A tryptophan on one helix of the target, a DinB-like domain-containing protein, is the most distinctive residue of the site studied here. Glutamates follow it along the helix, and a short loop links it to a neighboring helix bearing arginine and lysine.

Target sequence: MRLAEKKGRVLMTTDVNIDNLIAEVEEVVAKGIAYVQDNAESEVKIDIWTPREVLCHWIYWHAATAEGMETAASGEGPHRIYADTDEMNARSVGRKSGVSVAWLVEEMEELQERLASAARAMPDINAVVVVRGDGSEATGAQRLETIVQHWNEHLGEMAEAAAQA

Starting minibinder, 63 residues: MVRFPKEVFFNFYLWAKAQNEKNGSYAKAHVERFASLLENSGDTVEIELSKEEKKAYRRWSLE

The predicted pose of the binder on its target:
């Protein structure tokens, strides 16, 4: 029994880290929301996006990830993105053009709760949850890791751009 | 309560209209409400989205 439980946990080693990954995502989301709220009117861009537009981009990928986790858990498979990634990134920003930071923050807060719940509900966090337009796949665990890395990277870029402006 | 630029809301309306025309997958009453708001609005559309309408908007934004 104890050996069988240890063997089961070894076979699902990423499950041992799931609560830590969710906590890391929650931390970076809180930092990102705070930064964008403090810079809601900033026109300083990283590449082509202002802080508000970065939040729009973040919302899209949170939504796609949560959707895919839910459909994977229900047996319906991953969330599939048919358009090319650059097109979807541009579309995600354009569709929220002019929408206030306050409204976007409310959406992001709801999405973070949804994503954390969906991640905890997955039978296998290593199941594929997103398939991109080029056919590349990402598991639930990979999406959580990417969100943490991606948000921190953009936060660093925005802070650097603001200091040089 | 949410304020959309008219152009953004118009594009959402067009998507909702297409969903309704595609086997009625989105209720006609919502589409007609959006059309009326667009006709009677200026540069922005101010609307309190219902739970179902928020779900539709978020679906459109994801697709």
């Amino acid at each position: 029994m104890r050996l069988a439980e240890k063997k089961g946990r070894v076979l699902m080693t990423t499950d041992v880290n799931i609560d830590n990954l969710i906590a890391e995502v929650e931390e970076v989301v809180a930092k990102g929301i705070a930064y964008v709220q403090d810079n809601a009117e900033s026109e300083v861009k990283i590449d082509i996006w202002t802080p508000r537009e970065v939040l729009c981009h973040w919302i899209y990928w949170h939504a796609a990830t949560a959707e895919g986790m839910e459909t994977a858990a229900s047996g319906e498979g991953p969330h599939r993105i048919y358009a090319d990634t650059d097109e979807m990134n541009a579309r995600s920003v354009g569709r929220k053009s002019g929408v206030s930071v306050a409204w976007l923050v409310e959406e992001m807060e709801e999405l973070q709760e949804r994503l954390a719940s969906a991640a905890r509900a997955m039978p296998d966090i290593n199941a594929v949850v997103v398939v991109r337009g080029d056919g590349s796949e990402a598991t639930g665990a990979q999406r959580l890791e990417t969100i943490v890395q991606h948000w921190n990277e953009h936060l660093g870029e925005m802070a650097e751009a603001a200091a040089q402006a | 309560m949410v304020r959309f630029p008219k152009e953004v809301f118009f594009n959402f309306y067009l998507w909702a209209k297409a969903q309704n025309e595609k086997n009625g997958s989105y209720a006609k009453a919502h589409v007609e409400r959006f059309a009326s708001l667009l006709e009677n609005s200026g540069d922005t559309v101010e609307i309190e989205l219902s739970k179902e309408e928020k779900k539709a908007y978020r679906r459109w934004s994801l697709e």

All structures and effects on binding were computed, not measured. In the starting model, binder Leu49 and Tyr57 lay against target Trp103, binder Arg58 paired with target Glu107 and Glu110, and binder Val8 and Trp60 rested on target Arg95. Each round mutated the best design so far, called the parent.

## Round 1: Pro5Leu, Tyr57Met, Arg58Asn

Pro5Leu, Tyr57Met and Arg58Asn were modeled together and appeared to impair binding severely. In the parent, these positions touched target Ser97, Trp103 and the glutamates, respectively. The variant could not be placed reliably, so its contacts were unknown. Neutral asparagine cannot form arginine's salt bridges, a plausible cost, but no mutation was isolated.

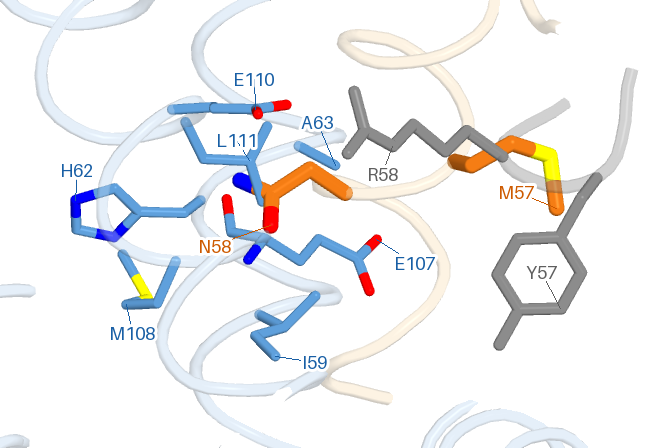
Tyr57Met and Arg58Asn laid onto the parent's pose near target Glu107 and Glu110, with old side chains gray, new ones orange and target residues blue. Throughout, dashed lines are the polar contacts of just the one model drawn; a bond that most other predictions lack is treated as absent in the text.

## Round 2: Val2Ile

Relative to the parent, Val2Ile did not appreciably alter the predicted association. Valine, on the binder's first strand, had no consistent partner, whereas the larger isoleucine reached target Trp103. That nonpolar contact apparently added little, and the parent was retained.

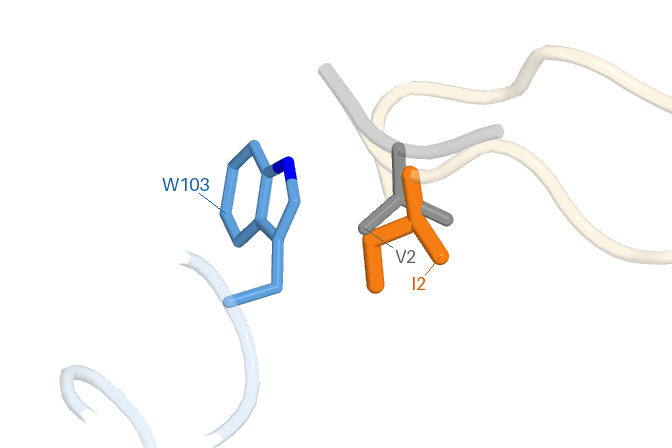
Val2Ile beside target Trp103.

## Round 3: Val8Gln

The predicted effect of Val8Gln on binding was favorable, and the variant became the parent. In the binder's first helix, glutamine kept valine's contact with target Arg95 and hydrogen-bonded to the backbone of Arg95 and Ser97, which a hydrocarbon side chain cannot do. Binder Arg58 also engaged target Trp103 and traded its Glu107 salt bridge for Glu106, so the benefit may have been partly indirect.

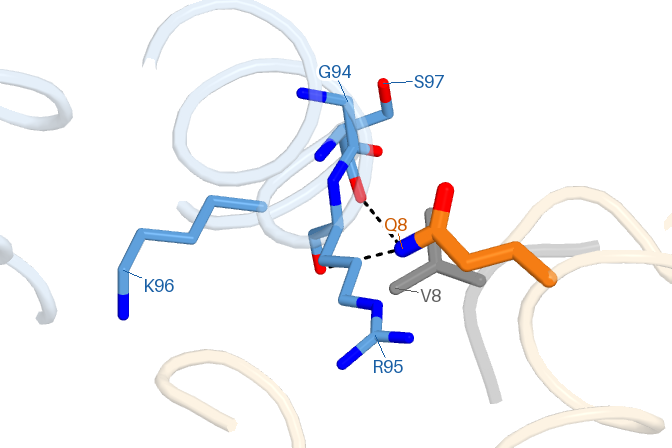
Val8Gln with target Gly94 through Ser97.

## Round 4: Lys54Arg, Glu63Arg

For Lys54Arg with Glu63Arg, the prediction was greatly reduced binding. Binder Lys54, in the third helix, had lain against target Trp103, while the terminal Glu63 made a backbone hydrogen bond to target Arg95. No dependable pose emerged. A new positive charge near target Arg91 and Arg95 may have been repelled, although the change at position 54 could also have contributed.

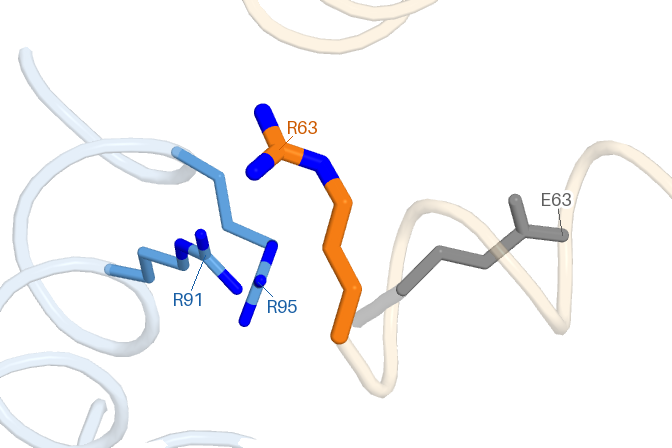
Glu63Arg near target Arg91 and Arg95.

## Round 5: Arg58Glu, Trp60Tyr, Leu62Val

When modeled, Arg58Glu, Trp60Tyr and Leu62Val appeared to impair binding sharply, leaving no trustworthy placement. All three altered the binder's third helix. Reversing the charge that faced target Glu106 and Glu110 probably caused repulsion. The other mutations shrank side chains resting on target Arg95 and on Ile59, Tyr60 and Ala63, so blame could not be apportioned.

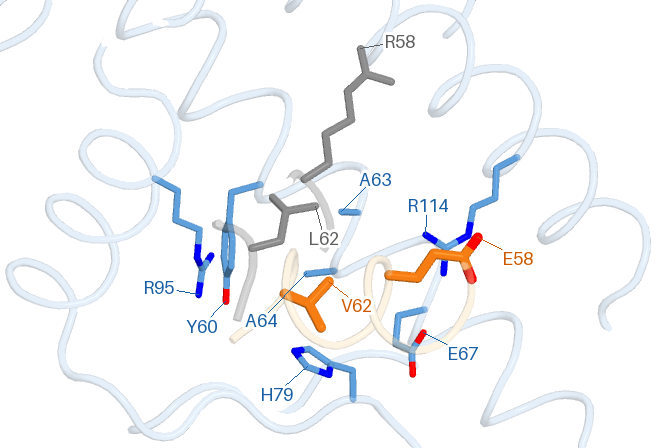
Leu62Val and Arg58Glu, with target residues including Tyr60, Ala63 and Arg114.

## Round 6: Tyr26Val, Leu62Asn

Compared with the parent, Tyr26Val plus Leu62Asn strengthened the predicted association, and both were carried forward. Binder Asn62 gave up leucine's contact with target Ile59, stayed against Tyr60 and Ala63, and added hydrogen bonds to Lys96 and Glu107. An amide both donates and accepts hydrogen bonds, which may suit those oppositely charged neighbors. Binder loop position 26 had no lasting target contact in either form, though an indirect effect remained possible.

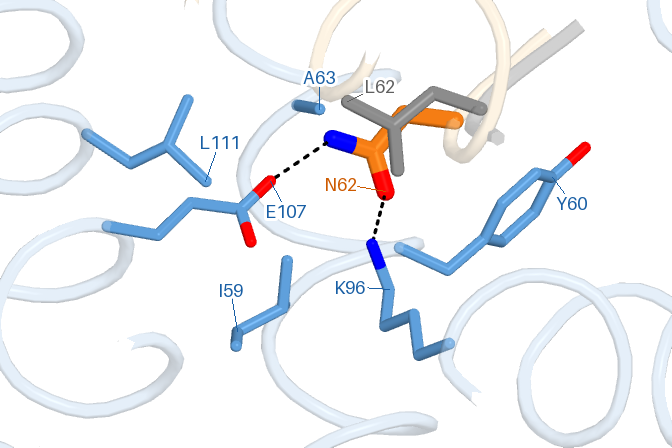
Leu62Asn among target Tyr60, Ala63, Lys96 and Glu107.

## Round 7: Val2Gln, Phe4Ile, Leu49Phe

The computed effect of Val2Gln, Phe4Ile and Leu49Phe was favorable, giving a new parent. Binder Val2 by then touched target Val99 and Trp103; glutamine preserved both contacts and hydrogen-bonded to the Ser100 backbone. Binder Ile4 only grazed the target loop, where phenylalanine had leaned on Val99. Phe49, in a binder loop, replaced leucine with an aromatic ring against target Trp103. Their separate contributions were unresolved.

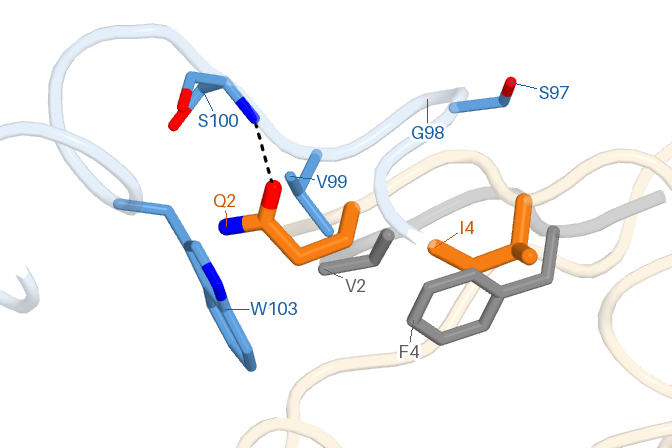
Val2Gln and Phe4Ile beside target Ser97 through Ser100 and Trp103.

## Round 8: Gln8Val, Ser61Tyr

For Gln8Val with Ser61Tyr, the prediction was enhanced binding, and both entered the parent. Like serine, Tyr61 in the binder's third helix touched target Arg95 and Lys96, but it reached farther, hydrogen-bonding to Trp103 and Glu107. Restoring binder Val8 kept the Arg95 contact and removed glutamine's hydrogen bond, by then to the target Gly94 backbone. Bridging two target helices may have helped, but tyrosine was not tested alone.

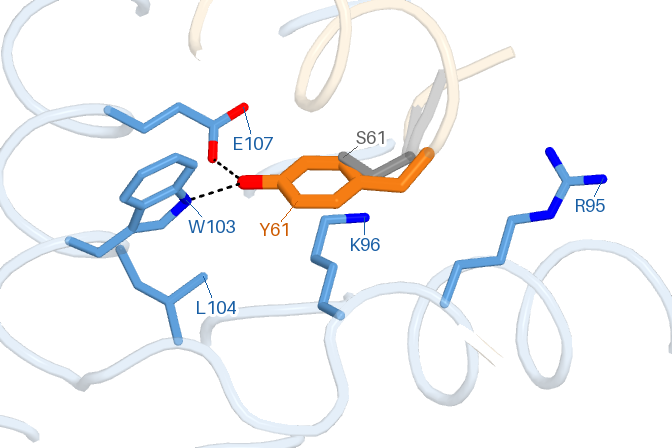
Ser61Tyr with target Arg95, Lys96, Trp103 and Glu107.

## Round 9: Tyr61Gln, Asn62Met, Glu63Leu

Modeled together, Tyr61Gln, Asn62Met and Glu63Leu appeared to impair binding greatly. Binder Gln61 contacted only target Arg95, and Met62 lay on target Tyr60 and Ala63 without asparagine's polar links. The binder's tail thus lost hydrogen bonds to target Lys96, Trp103 and Glu107. New backbone bonds from Leu63 to target Arg91 and Arg95 evidently did not compensate.

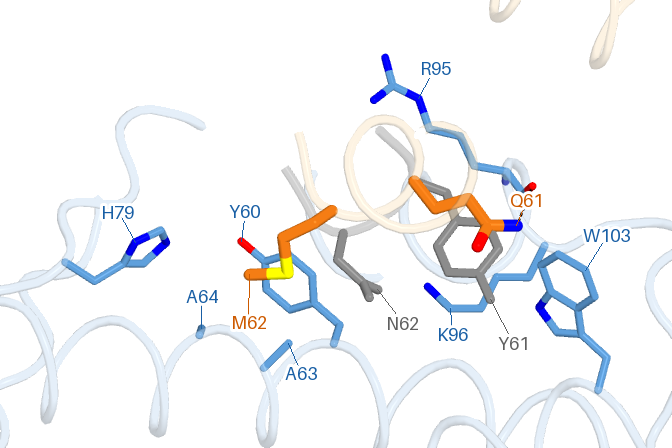
Tyr61Gln and Asn62Met near target Tyr60, Ala63, Arg95 and Trp103.

## Round 10: Gln2Ile, Tyr57Arg

Relative to the parent, Gln2Ile with Tyr57Arg markedly weakened the predicted association. Binder Ile2 touched target Gly98 and Val99 but lost Trp103 and the hydrogen bonds to Ser100. Binder Arg57, replacing a loosely engaged tyrosine, met target Trp103 and bonded to the Arg95 and Ser97 backbone. Either the missing amide or extra positive charge near Arg95 could have outweighed those gains.

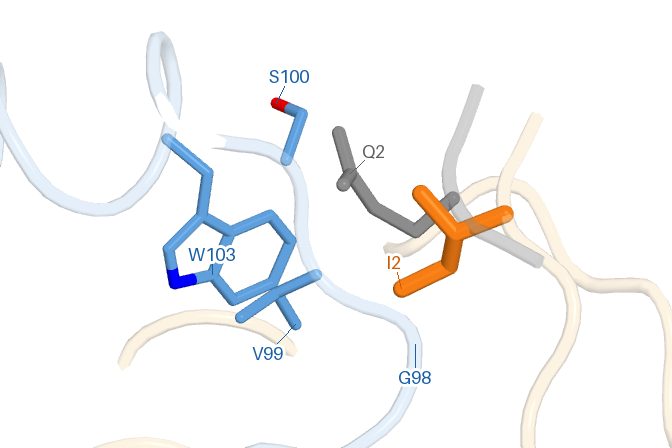
Gln2Ile beside target Gly98, Val99, Ser100 and Trp103.

## Round 11: Pro5Gln, Tyr61Asn

The predicted effect of Pro5Gln and Tyr61Asn was detrimental. On the binder's first strand, Gln5 lost proline's contact with target Ser97. The short Asn61 stayed by target Arg95 and Lys96 but no longer reached Trp103 or Glu107. Either loss could have mattered, as could removing proline's backbone rigidity.

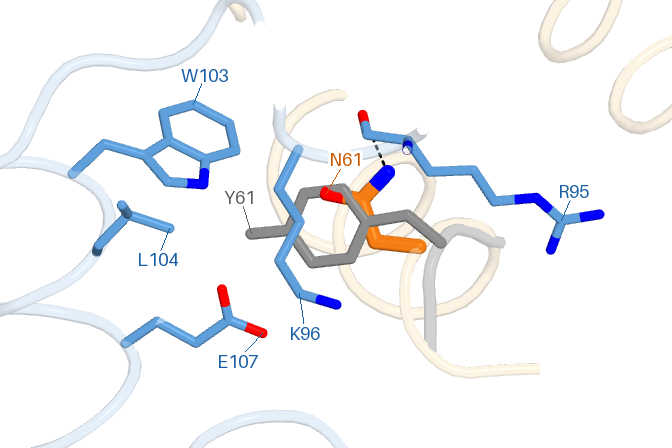
Tyr61Asn with target Arg95, Lys96, Trp103 and Glu107.

## Round 12: Gln2Met, Arg3Pro, Arg58His

For Gln2Met, Arg3Pro and Arg58His, the prediction was much weaker binding. Binder His58 still touched target Trp103 and Glu107 but, being shorter and mostly uncharged, lost the salt bridges to Glu106, Glu107 and Glu110. Binder Met2 kept its packing without bonding to target Ser100, and position 3 still only brushed target Gly98. Both polar losses were plausible causes, and proline may also have disturbed the strand.

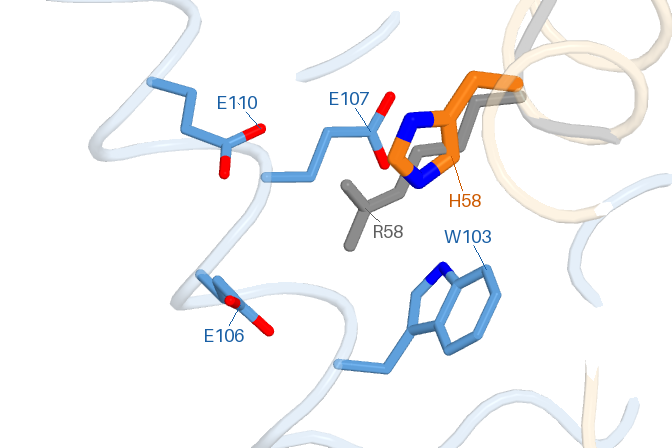
Arg58His facing target Trp103, Glu106, Glu107 and Glu110.

## Round 13: Ile4Leu

In the model, Ile4Leu appeared to leave binding essentially unaffected, and it was not kept. Leucine sat more closely against target Gly98 and Val99, while binder Gln2 lost its Val99 contact and a hydrogen bond to Ser100, keeping the one to that residue's backbone. These shifts may have offset each other.

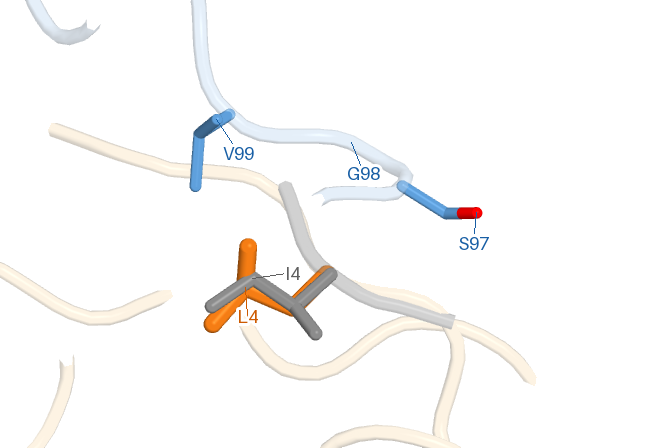
Ile4Leu beside target Ser97, Gly98 and Val99.

## Round 14: Ala18Glu, Tyr61Thr

Against the parent, Ala18Glu with Tyr61Thr left the predicted association about the same, and neither was adopted. Position 18, in the binder's first helix, had no steady partner before or after. Binder Thr61 stayed on target Arg95 and Lys96 and made a backbone hydrogen bond to Lys96, but lacked tyrosine's bonds to Trp103 and Glu107. Those bonds seemed dispensable here, perhaps because binder Tyr57 settled against Trp103.

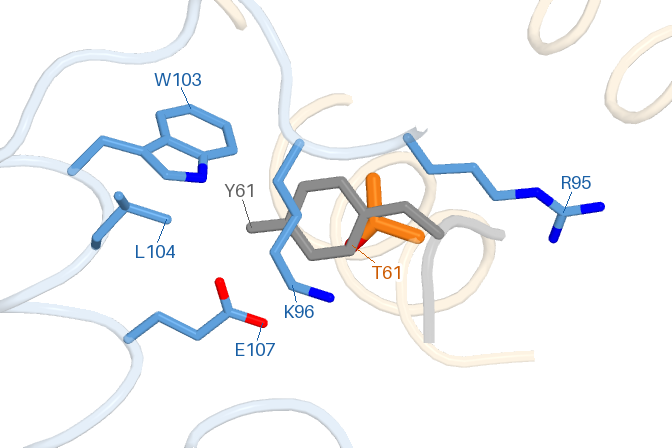
Tyr61Thr with target Arg95, Lys96, Trp103 and Glu107.

## Round 15: Arg3Ser, Glu63Ser

The computed effect of Arg3Ser and Glu63Ser was neutral, so the parent stood. Binder position 3 skimmed target Gly98 with either side chain. Binder Ser63 hydrogen-bonded to target Arg95, which glutamate had only brushed, but a bond at a presumably mobile chain end may be worth little.

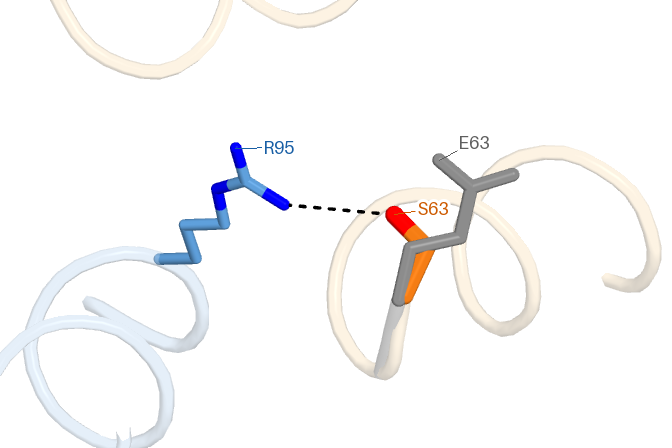
Glu63Ser beside target Arg95.

## Round 16: Gln2Leu, Tyr61Thr

For Gln2Leu with Tyr61Thr, the prediction was a large drop in binding. Binder Leu2 kept target Val99 and Trp103 as neighbors but made no hydrogen bond to Ser100. Thr61 made the same contacts as in round 14, where it was tolerated alongside Ala18Glu. That comparison pointed to the loss of Gln2, without strictly isolating it.

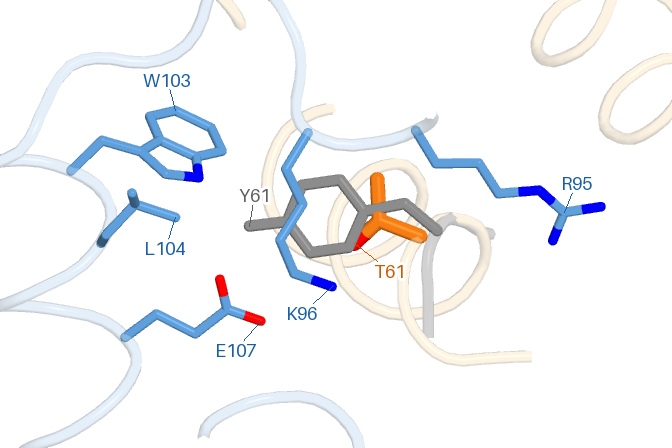
Tyr61Thr near target Arg95, Lys96, Trp103, Leu104 and Glu107.

## The resulting design

The best design came from round 8 and was predicted to bind far better than the start. It carried Val2Gln, Phe4Ile, Tyr26Val, Leu49Phe, Ser61Tyr and Leu62Asn, with position 8 back at valine.

Final sequence: MQRIPKEVFFNFYLWAKAQNEKNGSVAKAHVERFASLLENSGDTVEIEFSKEEKKAYRRWYNE

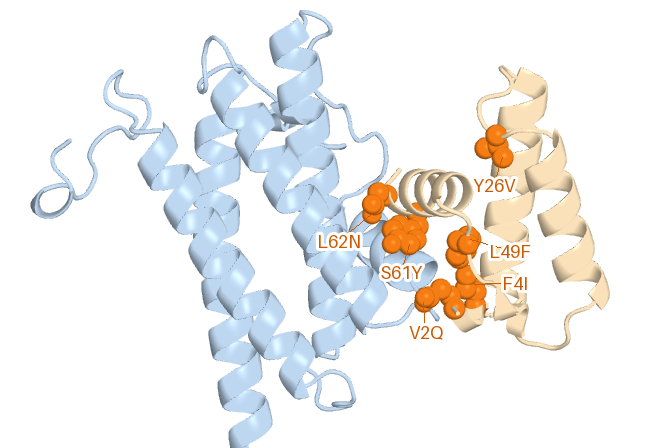
The whole final complex, with the target pale blue, the binder pale orange and side chains that differ from the start as orange spheres.

The predictions favored a binder that surrounded target Trp103 and supplied polar partners on either side of it. Binder Phe49 and Lys54 lay against the tryptophan. On one side, a long, positive side chain, Arg58, paired with target Glu106, Glu107 and Glu110. On the other, the amide of Gln2 bonded to the target Ser100 backbone. Binder Pro5, Val8 and Trp60 provided nonpolar surface against target Ser97 and Arg95, and the small amide of Asn62 linked target Lys96 and Glu107. Position 61 accommodated tyrosine or threonine, whereas variants with glutamine or asparagine there fared worse. Positions 3, 4 and 63 tolerated some change.

The predictions disfavored variants that replaced Arg58, exchanged Gln2 or Asn62 for hydrophobic residues, or introduced arginine near target Arg95, although each caution rested on combined mutations. Extra packing alone, as in rounds 2 and 13, brought no predicted gain.